The target is a transcriptional regulator of the HxlR family, and the binder is a minibinder.

Target sequence: MSTSTVVNLRNTKVPLRAVDISKVTFTDCPVRDLVSQIGGKWSVLLLEALAQRPYRFGELRRMVPDISQRMLTQTLRELQRDGYIGREVFPTKPPSVEYRMTDLGYSLYEPLAQLLNWAEANHEAVRAARVRFDQSPD

Starting binder, the first baseline: SEEEREEFWERIKAFFEENPELYRRMRDAYYAYRNARDGGEKSEGPKEFEELFANLKKRFPDASADDLFDLFEALVMLFEEEEERR

Predicted structure:
């Protein structure tokens, strides 16, 4: 008997991913690649900003004042390399270079925003569990 | 302001048009700066752009570093787009 949807044993209706763990290699795992990219210190913040509208480099720097010019350059390059953002020059007065989300970037941001909402809603519960663990006499 | 950015653009554009060797050196350093991976890049590439950019800031002390960087990116992309059409 085969099923196209697997119901979680914890009484949830979330389908399990059809992944054969025994055949996943660590060097070409798309989940690990994604987590590495968005787990960087600045990537999520920049994606949240660019989800709102395109921005110039200097505008992004002012929105995230702790980011250095070097780190912003590097982070934007990495996001562009993965196809999540684009970079385009406009012949305005003065000319400007704008960074913007691609269709792929928006498709990533949609589930990412749900994860971020979960994190915000549950951060107190996670911190409480951490405190209990750290206070364990074991 | 937008008016200040337009004034800086005209001055920066004229400066690099009068100094084409410096433009090419700074462009090449900028490309290396953009392509440098985290700590794996040689110190020469990112360091050279940072030094050249600091000198640019000295020549345009009334412009913010962020405005100068914005305008320099625009200048490189427009100049190189123009070269490809030739």
């Amino acid at each position: 008997m085969s099923t196209s949807t697997v119901v979680n044993l914890r009484n949830t209706k979330v389908p399990l991913r059809a992944v054969d763990i025994s055949k996943v290699t660590f060097t070409d795992c798309p989940v690990r690649d994604l987590v590495s990219q968005i787990g960087g210190k600045w990537s999520v913040l920049l994606l949240e900003a660019l989800a709102q509208r395109p921005y110039r480099f200097g505008e992004l720097r002012r929105m995230v004042p702790d980011i250095s010019q070097r780190m912003l350059t590097q982070t934007l390059r990495e996001l562009q390399r993965d196809g999540y953002i684009g970079r385009e020059v406009f012949p305005t007065k003065p000319p400007s270079v704008e960074y913007r989300m691609t269709d792929l970037g928006y498709s990533l941001y949609e589930p990412l925003a749900q994860l971020l909402n979960w994190a915000e809603a549950n951060h107190e519960a996670v911190r409480a569990a951490r405190v209990r663990f750290d206070q364990s006499p074991d | 302001s937008e008016e200040e950015r337009e004034e800086f653009w005209e001055r920066i554009k004229a400066f690099f048009e009068e100094n084409p060797e410096l433009y090419r050196r700074m462009r090449d350093a900028y490309y290396a700066y953009r392509n440098a991976r985290d700590g794996g890049e040689k110190s020469e590439g990112p360091k050279e752009f940072e030094e050249l950019f600091a000198n640019l800031k000295k020549r345009f002390p009334d412009a913010s570093a962020d405005d100068l960087f914005d305008l320099f990116e625009a200048l490189v992309m427009l100049f190189e787009e123009e070269e490809e059409r030739r």

Everything below, structures and outcomes alike, comes from computational prediction; no binding has been measured in an assay.

## Round 1: positions 5, 34 and 37

On the binder's first helix, Arg5 packs on the target's Arg56 and Pro94. On the second, Arg34 packs on the target's Arg87, lies near Arg77 and hydrogen-bonds to Gln80. In the loop that follows, Arg37 packs on the target's Arg81. What happens with three mutations together: arginine 5 to glycine, arginine 34 to lysine and arginine 37 to tyrosine?

The set is expected to reduce affinity greatly, so the baseline stays. Gly5 only grazes Pro94, Lys34 packs on Thr73, and Tyr37 shifts to Glu78. One likely factor is that Lys34 is still a positive charge beside Arg87.

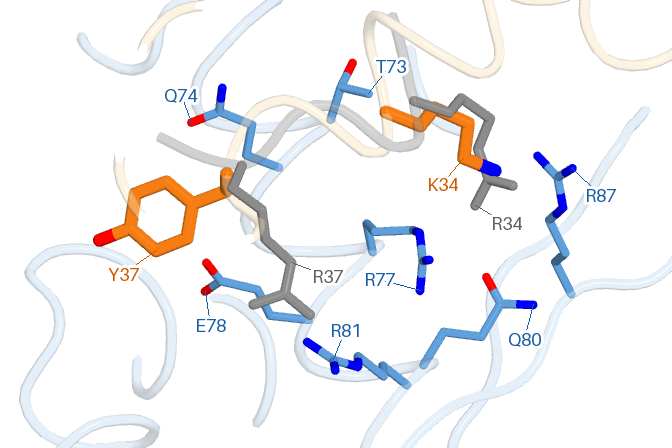
Arginine 34 to lysine and arginine 37 to tyrosine, with old side chains in gray, new ones in orange and target residues, including Thr73, Arg81 and Arg87, in blue. Dashes in these pictures mark polar contacts in a single prediction; the discussion ignores those that don't recur across predictions.

## Round 2: positions 37 and 42

Both positions sit in the loop after the second helix. Arg37 packs on the target's Arg81, like charge against like, while Lys42 has no steady contact. Does it matter if arginine 37 and lysine 42 both become proline?

Hardly: predicted affinity stays about the same, and the baseline is kept. Pro37 lightly touches the target's Arg70 and Gln74, and Pro42 touches nothing steadily. Perhaps losing the packing on Arg81 is offset by removing a like charge.

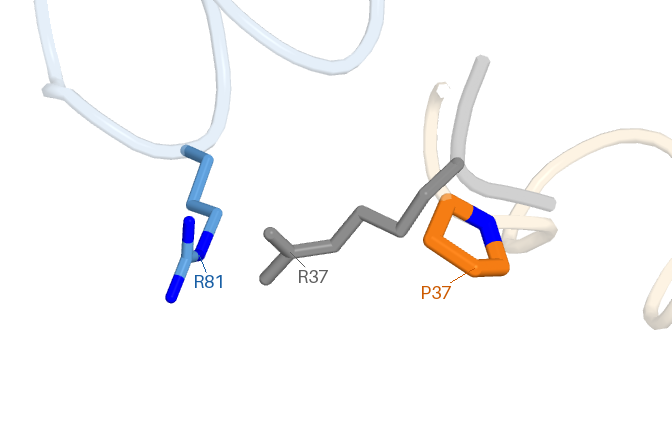
Arginine 37 to proline, beside the target's Arg81.

## Round 3: positions 2, 70 and 74

Glu2, at the start of the first helix, brushes the target's Lys93 and Pro94. On the fourth helix, Asp70 forms a salt bridge with Arg56 and hydrogen-bonds to the backbone of Phe57 and Gly58, while Ala74 packs on Pro95 and Ser96. Can the binder take glutamate 2 to lysine, aspartate 70 to lysine and alanine 74 to leucine?

A large loss of affinity is expected, and the mutations are dropped. The model no longer places the binder reliably, so no new contacts can be read. Lysine at 70 would probably repel Arg56, where aspartate attracts it.

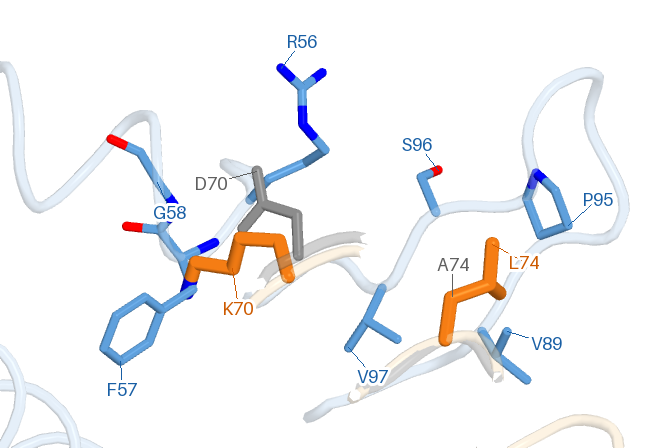
Alanine 74 to leucine and aspartate 70 to lysine, laid onto the earlier design's pose, near the target's Arg56, Phe57, Gly58 and Pro95.

## Round 4: positions 37, 50 and 71

Arg37 packs on the target's Arg81, Glu50 on the third helix grazes Arg70, and Leu71 on the fourth packs on Pro94. How does the design respond to arginine 37 to lysine, glutamate 50 to lysine and leucine 71 to phenylalanine?

Together they are expected to reduce affinity, and the baseline is unchanged. Lys37 now only skims Arg70 and Lys50 has no steady contact, yet Phe71 still packs on Pro94. These contacts don't show which mutation does the harm.

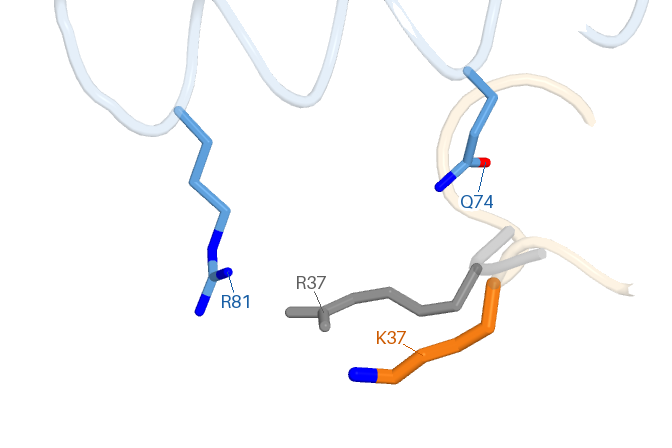
Arginine 37 to lysine, near the target's Gln74 and Arg81.

## Round 5: positions 36 and 71

Ala36, in the loop after the second helix, makes a backbone hydrogen bond to the target's Arg70. Leu71 packs on Pro94. What if alanine 36 becomes isoleucine and leucine 71 becomes glutamine?

Affinity is expected to fall sharply, and neither mutation is kept. Ile36 loses the bond to Arg70 and merely grazes Gln74. Gln71 gives up its packing for a hydrogen bond to the backbone of Pro95. A polar side chain may suit this proline-lined spot less well than leucine, though the pair can't be untangled.

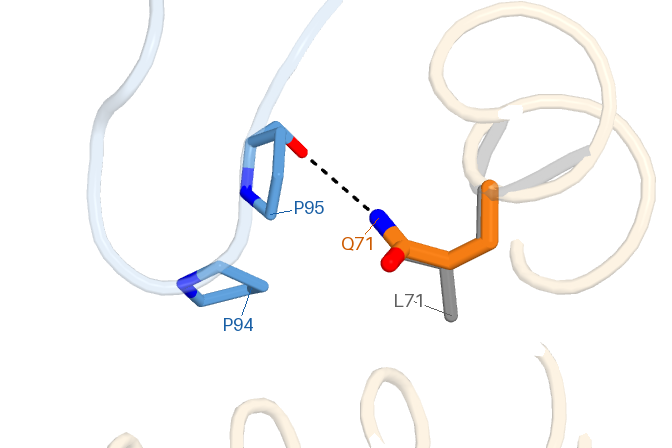
Leucine 71 to glutamine, near the target's Pro94 and Pro95.

## Round 6: positions 2 and 36

Glu2 grazes the target's Lys93 and Pro94, and Ala36 holds Arg70 through its backbone. Would glutamate 2 to glutamine and alanine 36 to serine change much?

The prediction shows next to no change in affinity, and the baseline stands. Gln2 hydrogen-bonds to the backbone of Lys93, and Ser36 still hydrogen-bonds to Arg70. Serine is nearly as small as alanine, which may be why it is tolerated.

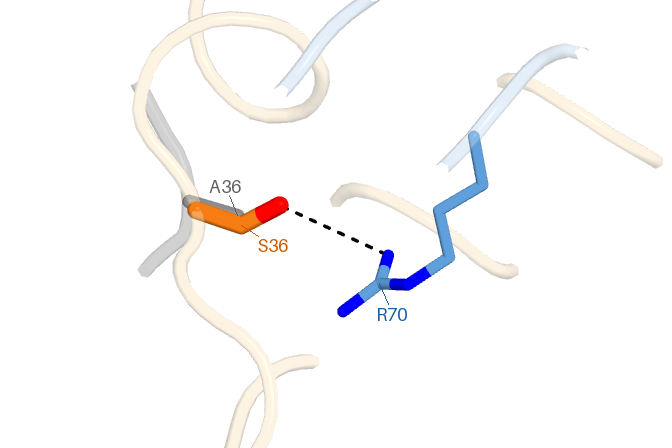
Alanine 36 to serine, beside the target's Arg70.

## Round 7: positions 66, 67 and 69

These three sit close together on the fourth helix. Asp66 forms salt bridges with the target's Arg61 and Arg62, Asp67 brushes Arg62, and Phe69 packs on Phe57 and Gln69. Can this stretch be trimmed, with aspartate 66 to glycine, aspartate 67 to serine and phenylalanine 69 to alanine?

The trimmed version is expected to lose a great deal of affinity, and it goes no further. Its placement on the target is too uncertain to read contacts from. Removing two negative charges near a pair of arginines is a plausible part of the cause.

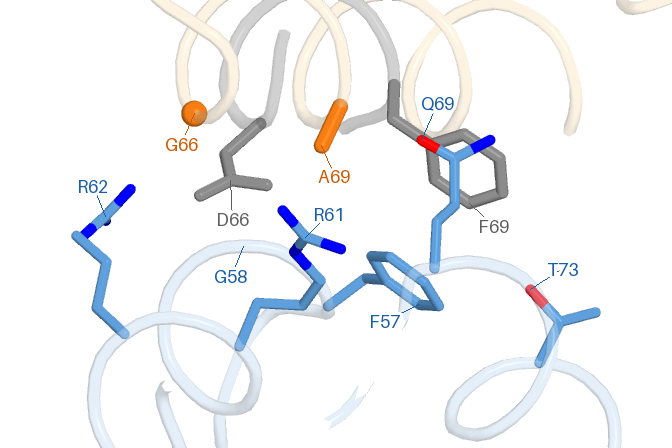
Phenylalanine 69 to alanine and aspartate 66 to glycine, laid onto the earlier design's pose, near the target's Phe57, Arg61, Arg62 and Gln69.

## Round 8: positions 30 and 66

Tyr30, on the second helix, hydrogen-bonds to the target's Arg87, and Asp66 pairs with Arg61 and Arg62. What follows from tyrosine 30 to asparagine and aspartate 66 to histidine?

Here too a steep drop in affinity is expected, and the baseline holds. Asn30 makes no steady contact. His66 still packs on Gly58, Arg61 and Arg62, but the salt bridges are gone, probably because histidine lacks aspartate's negative charge.

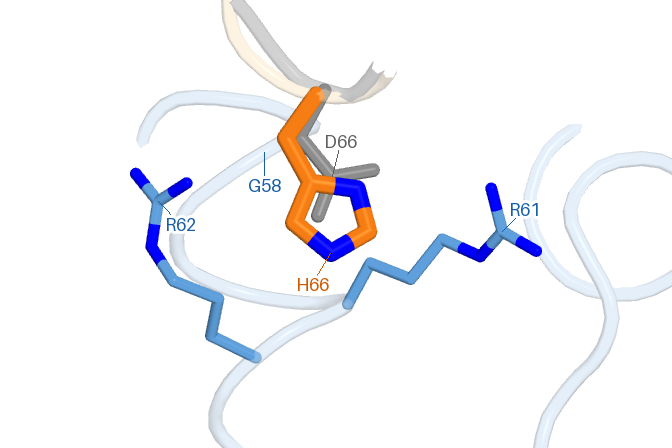
Aspartate 66 to histidine, near the target's Gly58, Arg61 and Arg62.

## Round 9: positions 69 and 78

Both residues are on the fourth helix: Phe69 packs on the target's Phe57 and Gln69, and Leu78 on Val89 and Pro95. Are phenylalanine 69 to leucine and leucine 78 to isoleucine mild enough to pass?

No; the pair is expected to reduce affinity strongly, and it is set aside. Both new side chains keep their old partners. Elsewhere, the binder's Tyr33 loses a hydrogen bond to Gln69, and Asp66 loses its salt bridge with Arg62. Those contacts only partly account for so large a drop.

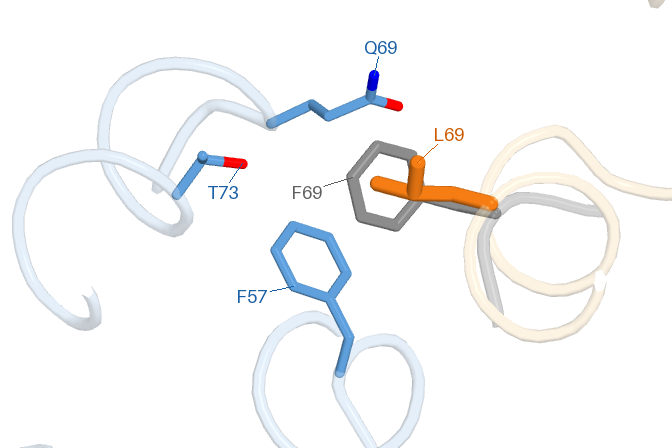
Phenylalanine 69 to leucine, near the target's Phe57, Gln69 and Thr73.

## Round 10: positions 2, 6 and 34

Glu2 grazes the target's Lys93 and Pro94, and Glu6, one turn along, packs on both. Arg34 packs on Arg87 and sits near Arg77. What do glutamate 2 to arginine, glutamate 6 to glutamine and arginine 34 to glutamate do together?

They are expected to enhance affinity, and all three carry forward in a new baseline. Arg2 packs on Lys93 and hydrogen-bonds to its backbone, Gln6 keeps its contacts, and Glu34 forms a salt bridge with Arg87. Swapping a positive charge for a negative one beside arginines probably helps, though the three aren't tested apart.

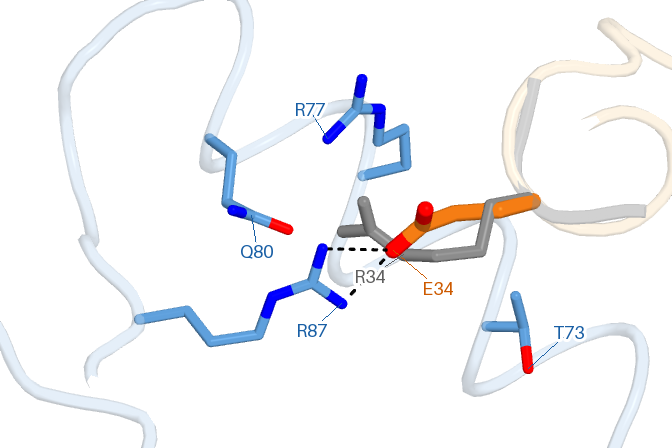
Arginine 34 to glutamate, near the target's Thr73, Arg77, Gln80 and Arg87.

## Round 11: positions 34 and 70

Glu34 now bridges to the target's Arg87, and Asp70 to Arg56. How much rests on these acids if glutamate 34 becomes histidine and aspartate 70 becomes tyrosine?

Affinity is expected to drop heavily, so both acids stay. The model gives no dependable placement, and new contacts can't be described. Both mutations remove a negative charge facing an arginine, a likely reason for the loss.

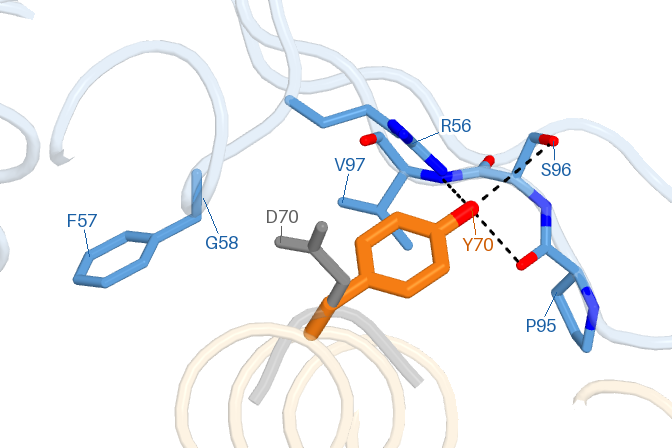
Aspartate 70 to tyrosine, near the target's Arg56, Phe57, Gly58 and Pro95.

## Round 12: positions 2, 30 and 73

Arg2 packs on the target's Lys93, and Tyr30 hydrogen-bonds to Arg87. Glu73, on the fourth helix, bridges to Arg87, packs on Val97 and Tyr99, and hydrogen-bonds to Tyr99. What comes of arginine 2 to aspartate, tyrosine 30 to threonine and glutamate 73 to isoleucine?

The trio is expected to reduce affinity, and the baseline remains. Asp2 only grazes Lys93 and Pro94, Thr30 has no steady contact, and Ile73 packs on Val97 alone. Threonine is probably too small to replace tyrosine's reach, but the loss can't be pinned on one mutation.

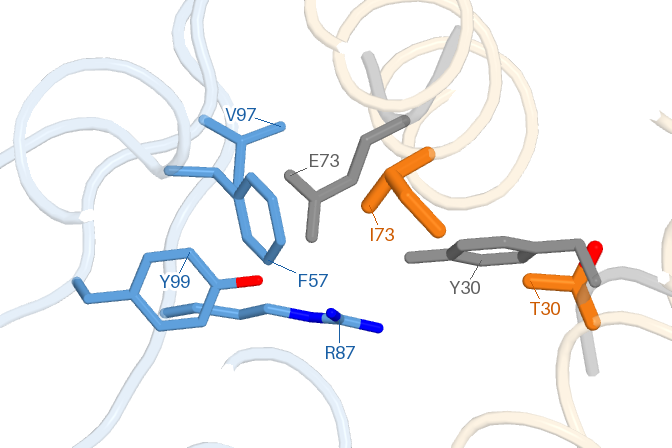
Glutamate 73 to isoleucine and tyrosine 30 to threonine, near the target's Arg87, Val97 and Tyr99.

## Round 13: positions 2, 71 and 78

Arg2 lies on the target's Lys93, Leu71 on Pro94, and Leu78 on Val89 and Pro95. Can arginine 2 to tyrosine, leucine 71 to lysine and leucine 78 to alanine be absorbed?

The expected loss of affinity is large, and none is adopted. With no trustworthy placement, the new contacts are unknown. Two greasy side chains facing prolines are lost at once, which plausibly contributes.

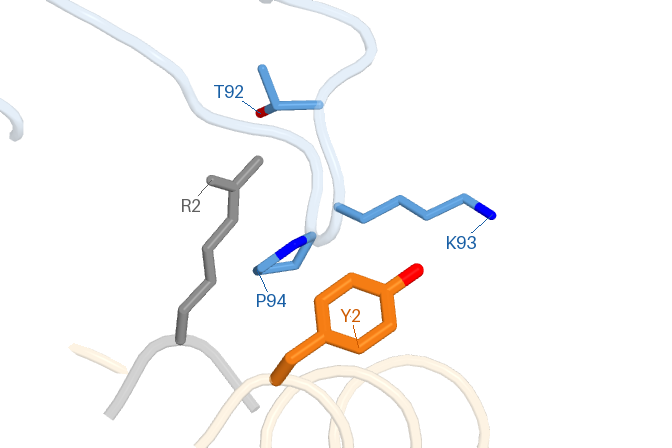
Arginine 2 to tyrosine, laid onto the earlier design's pose, near the target's Thr92, Lys93 and Pro94.

## Round 14: positions 53 and 73

Phe53, on the third helix, brushes the target's Gln69. Glu73 bridges to Arg87 and also touches Val97 and Tyr99. Is it wise to take phenylalanine 53 to tryptophan and glutamate 73 to leucine, giving up that salt bridge?

By prediction, yes: the pair is expected to enhance affinity, and both mutations join the baseline. Trp53 still only brushes Gln69. Leu73 keeps its packing on both Val97 and Tyr99, where isoleucine kept only Val97. A nonpolar side chain probably suits these neighbors, but the pair isn't separated.

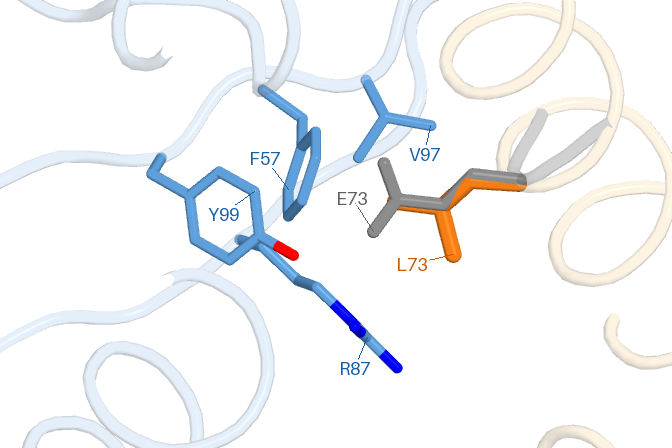
Glutamate 73 to leucine, near the target's Arg87, Val97 and Tyr99.

## Round 15: positions 5, 36 and 53

Arg5 packs on the target's Pro94 with Arg56 close by, Ala36 holds Arg70 through its backbone, and Trp53 grazes Gln69. Do arginine 5 to glutamate, alanine 36 to leucine and tryptophan 53 to leucine improve matters?

On the contrary, they are expected to reduce affinity severely, and the baseline is retained. Glu5 packs on Pro94 but gains no salt bridge with Arg56. Leu36's backbone bonds to Gln74 instead, and the binder's Tyr33 and Asp38 lose contacts with Arg70. Leucine may simply be too bulky at 36.

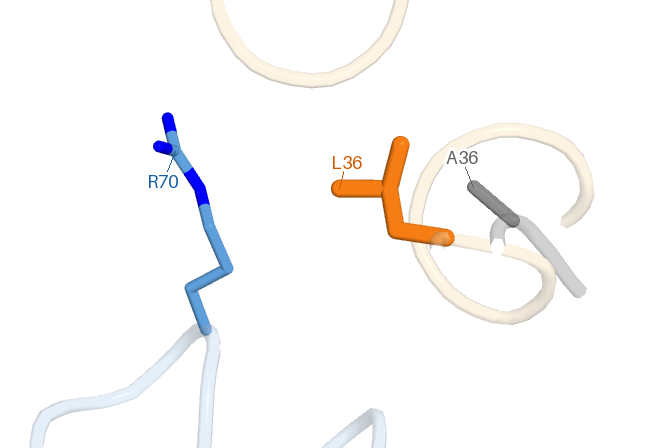
Alanine 36 to leucine, beside the target's Arg70.

## Round 16: positions 9, 49 and 69

Trp9, on the first helix, packs on the target's Pro94 and Pro95. Phe49, on the third, grazes Gln69, and Phe69 packs on Phe57 and Gln69. What is the effect of tryptophan 9 to phenylalanine, phenylalanine 49 to histidine and phenylalanine 69 to tryptophan?

Much weaker binding is predicted, and the baseline stays put. Phe9 and Trp69 keep their partners, His49 loses its light touch, and Leu73 no longer packs on Tyr99. Tryptophan's extra size at 69 may disturb the fit, though the contacts don't prove it.

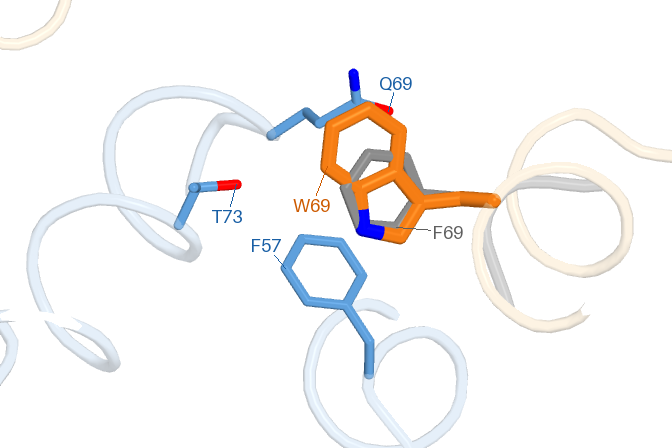
Phenylalanine 69 to tryptophan, near the target's Phe57, Gln69 and Thr73.

## Round 17: positions 9 and 69

The same Trp9 and Phe69 are in play, with the same partners. Does a smaller side chain at 69 fare better, with tryptophan 9 to phenylalanine and phenylalanine 69 to leucine?

This pair is also expected to reduce affinity, though less drastically than the previous set, and it isn't kept. Both residues hold their old partners, while Leu73 trades Tyr99 for Arg87. The contacts leave the loss largely unexplained.

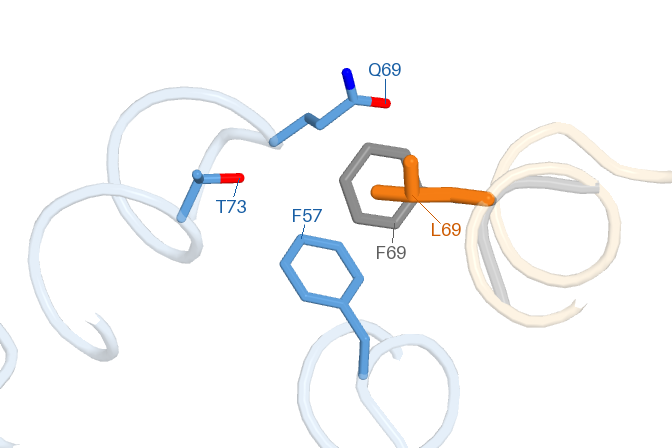
Phenylalanine 69 to leucine, near the target's Phe57, Gln69 and Thr73.

## The best design

The best design is the baseline set in Round 14. It differs from the start by glutamate 2 to arginine, glutamate 6 to glutamine, arginine 34 to glutamate, phenylalanine 53 to tryptophan and glutamate 73 to leucine.

Best binder: SREERQEFWERIKAFFEENPELYRRMRDAYYAYENARDGGEKSEGPKEFEELWANLKKRFPDASADDLFDLFLALVMLFEEEEERR

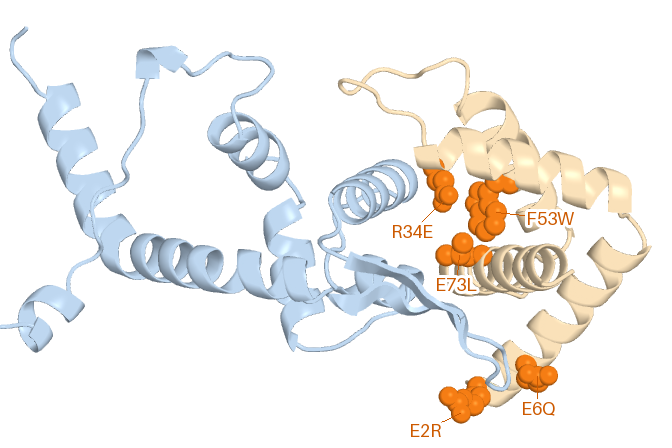
The whole complex, with the target in pale blue, the binder in pale orange and the side chains that differ from the start as orange spheres.

## What this target wants from a binder

The predictions favor acids opposite the target's arginines. Asp66 faces Arg61, Asp70 faces Arg56, and Glu34 faces Arg77 and Arg87. Every set that replaces one of these acids is predicted to be much weaker, though always with other mutations alongside.

They also favor nonpolar side chains against the target's prolines and the strand residues nearby: Trp9, Leu71 and Leu78, with Leu73 on Val97 and Tyr99. Close substitutes are no safe bet, since sets with phenylalanine at 9 or 71, or isoleucine at 73 or 78, all do worse. Phe69 looks equally particular: alanine, leucine and tryptophan each appear only in weaker sets.

Position 36 seems to want a small residue. Serine passes, while isoleucine and leucine appear in sets with large losses. Arg2 belongs to an improved set, but its own share is unknown. Position 37 accepts proline, at least alongside proline 42.

What to avoid, then, is positive charge facing the arginines, polar or shortened side chains against the prolines, and bulk at 36. Because the mutations were nearly always tested in groups, these are leanings, not rules.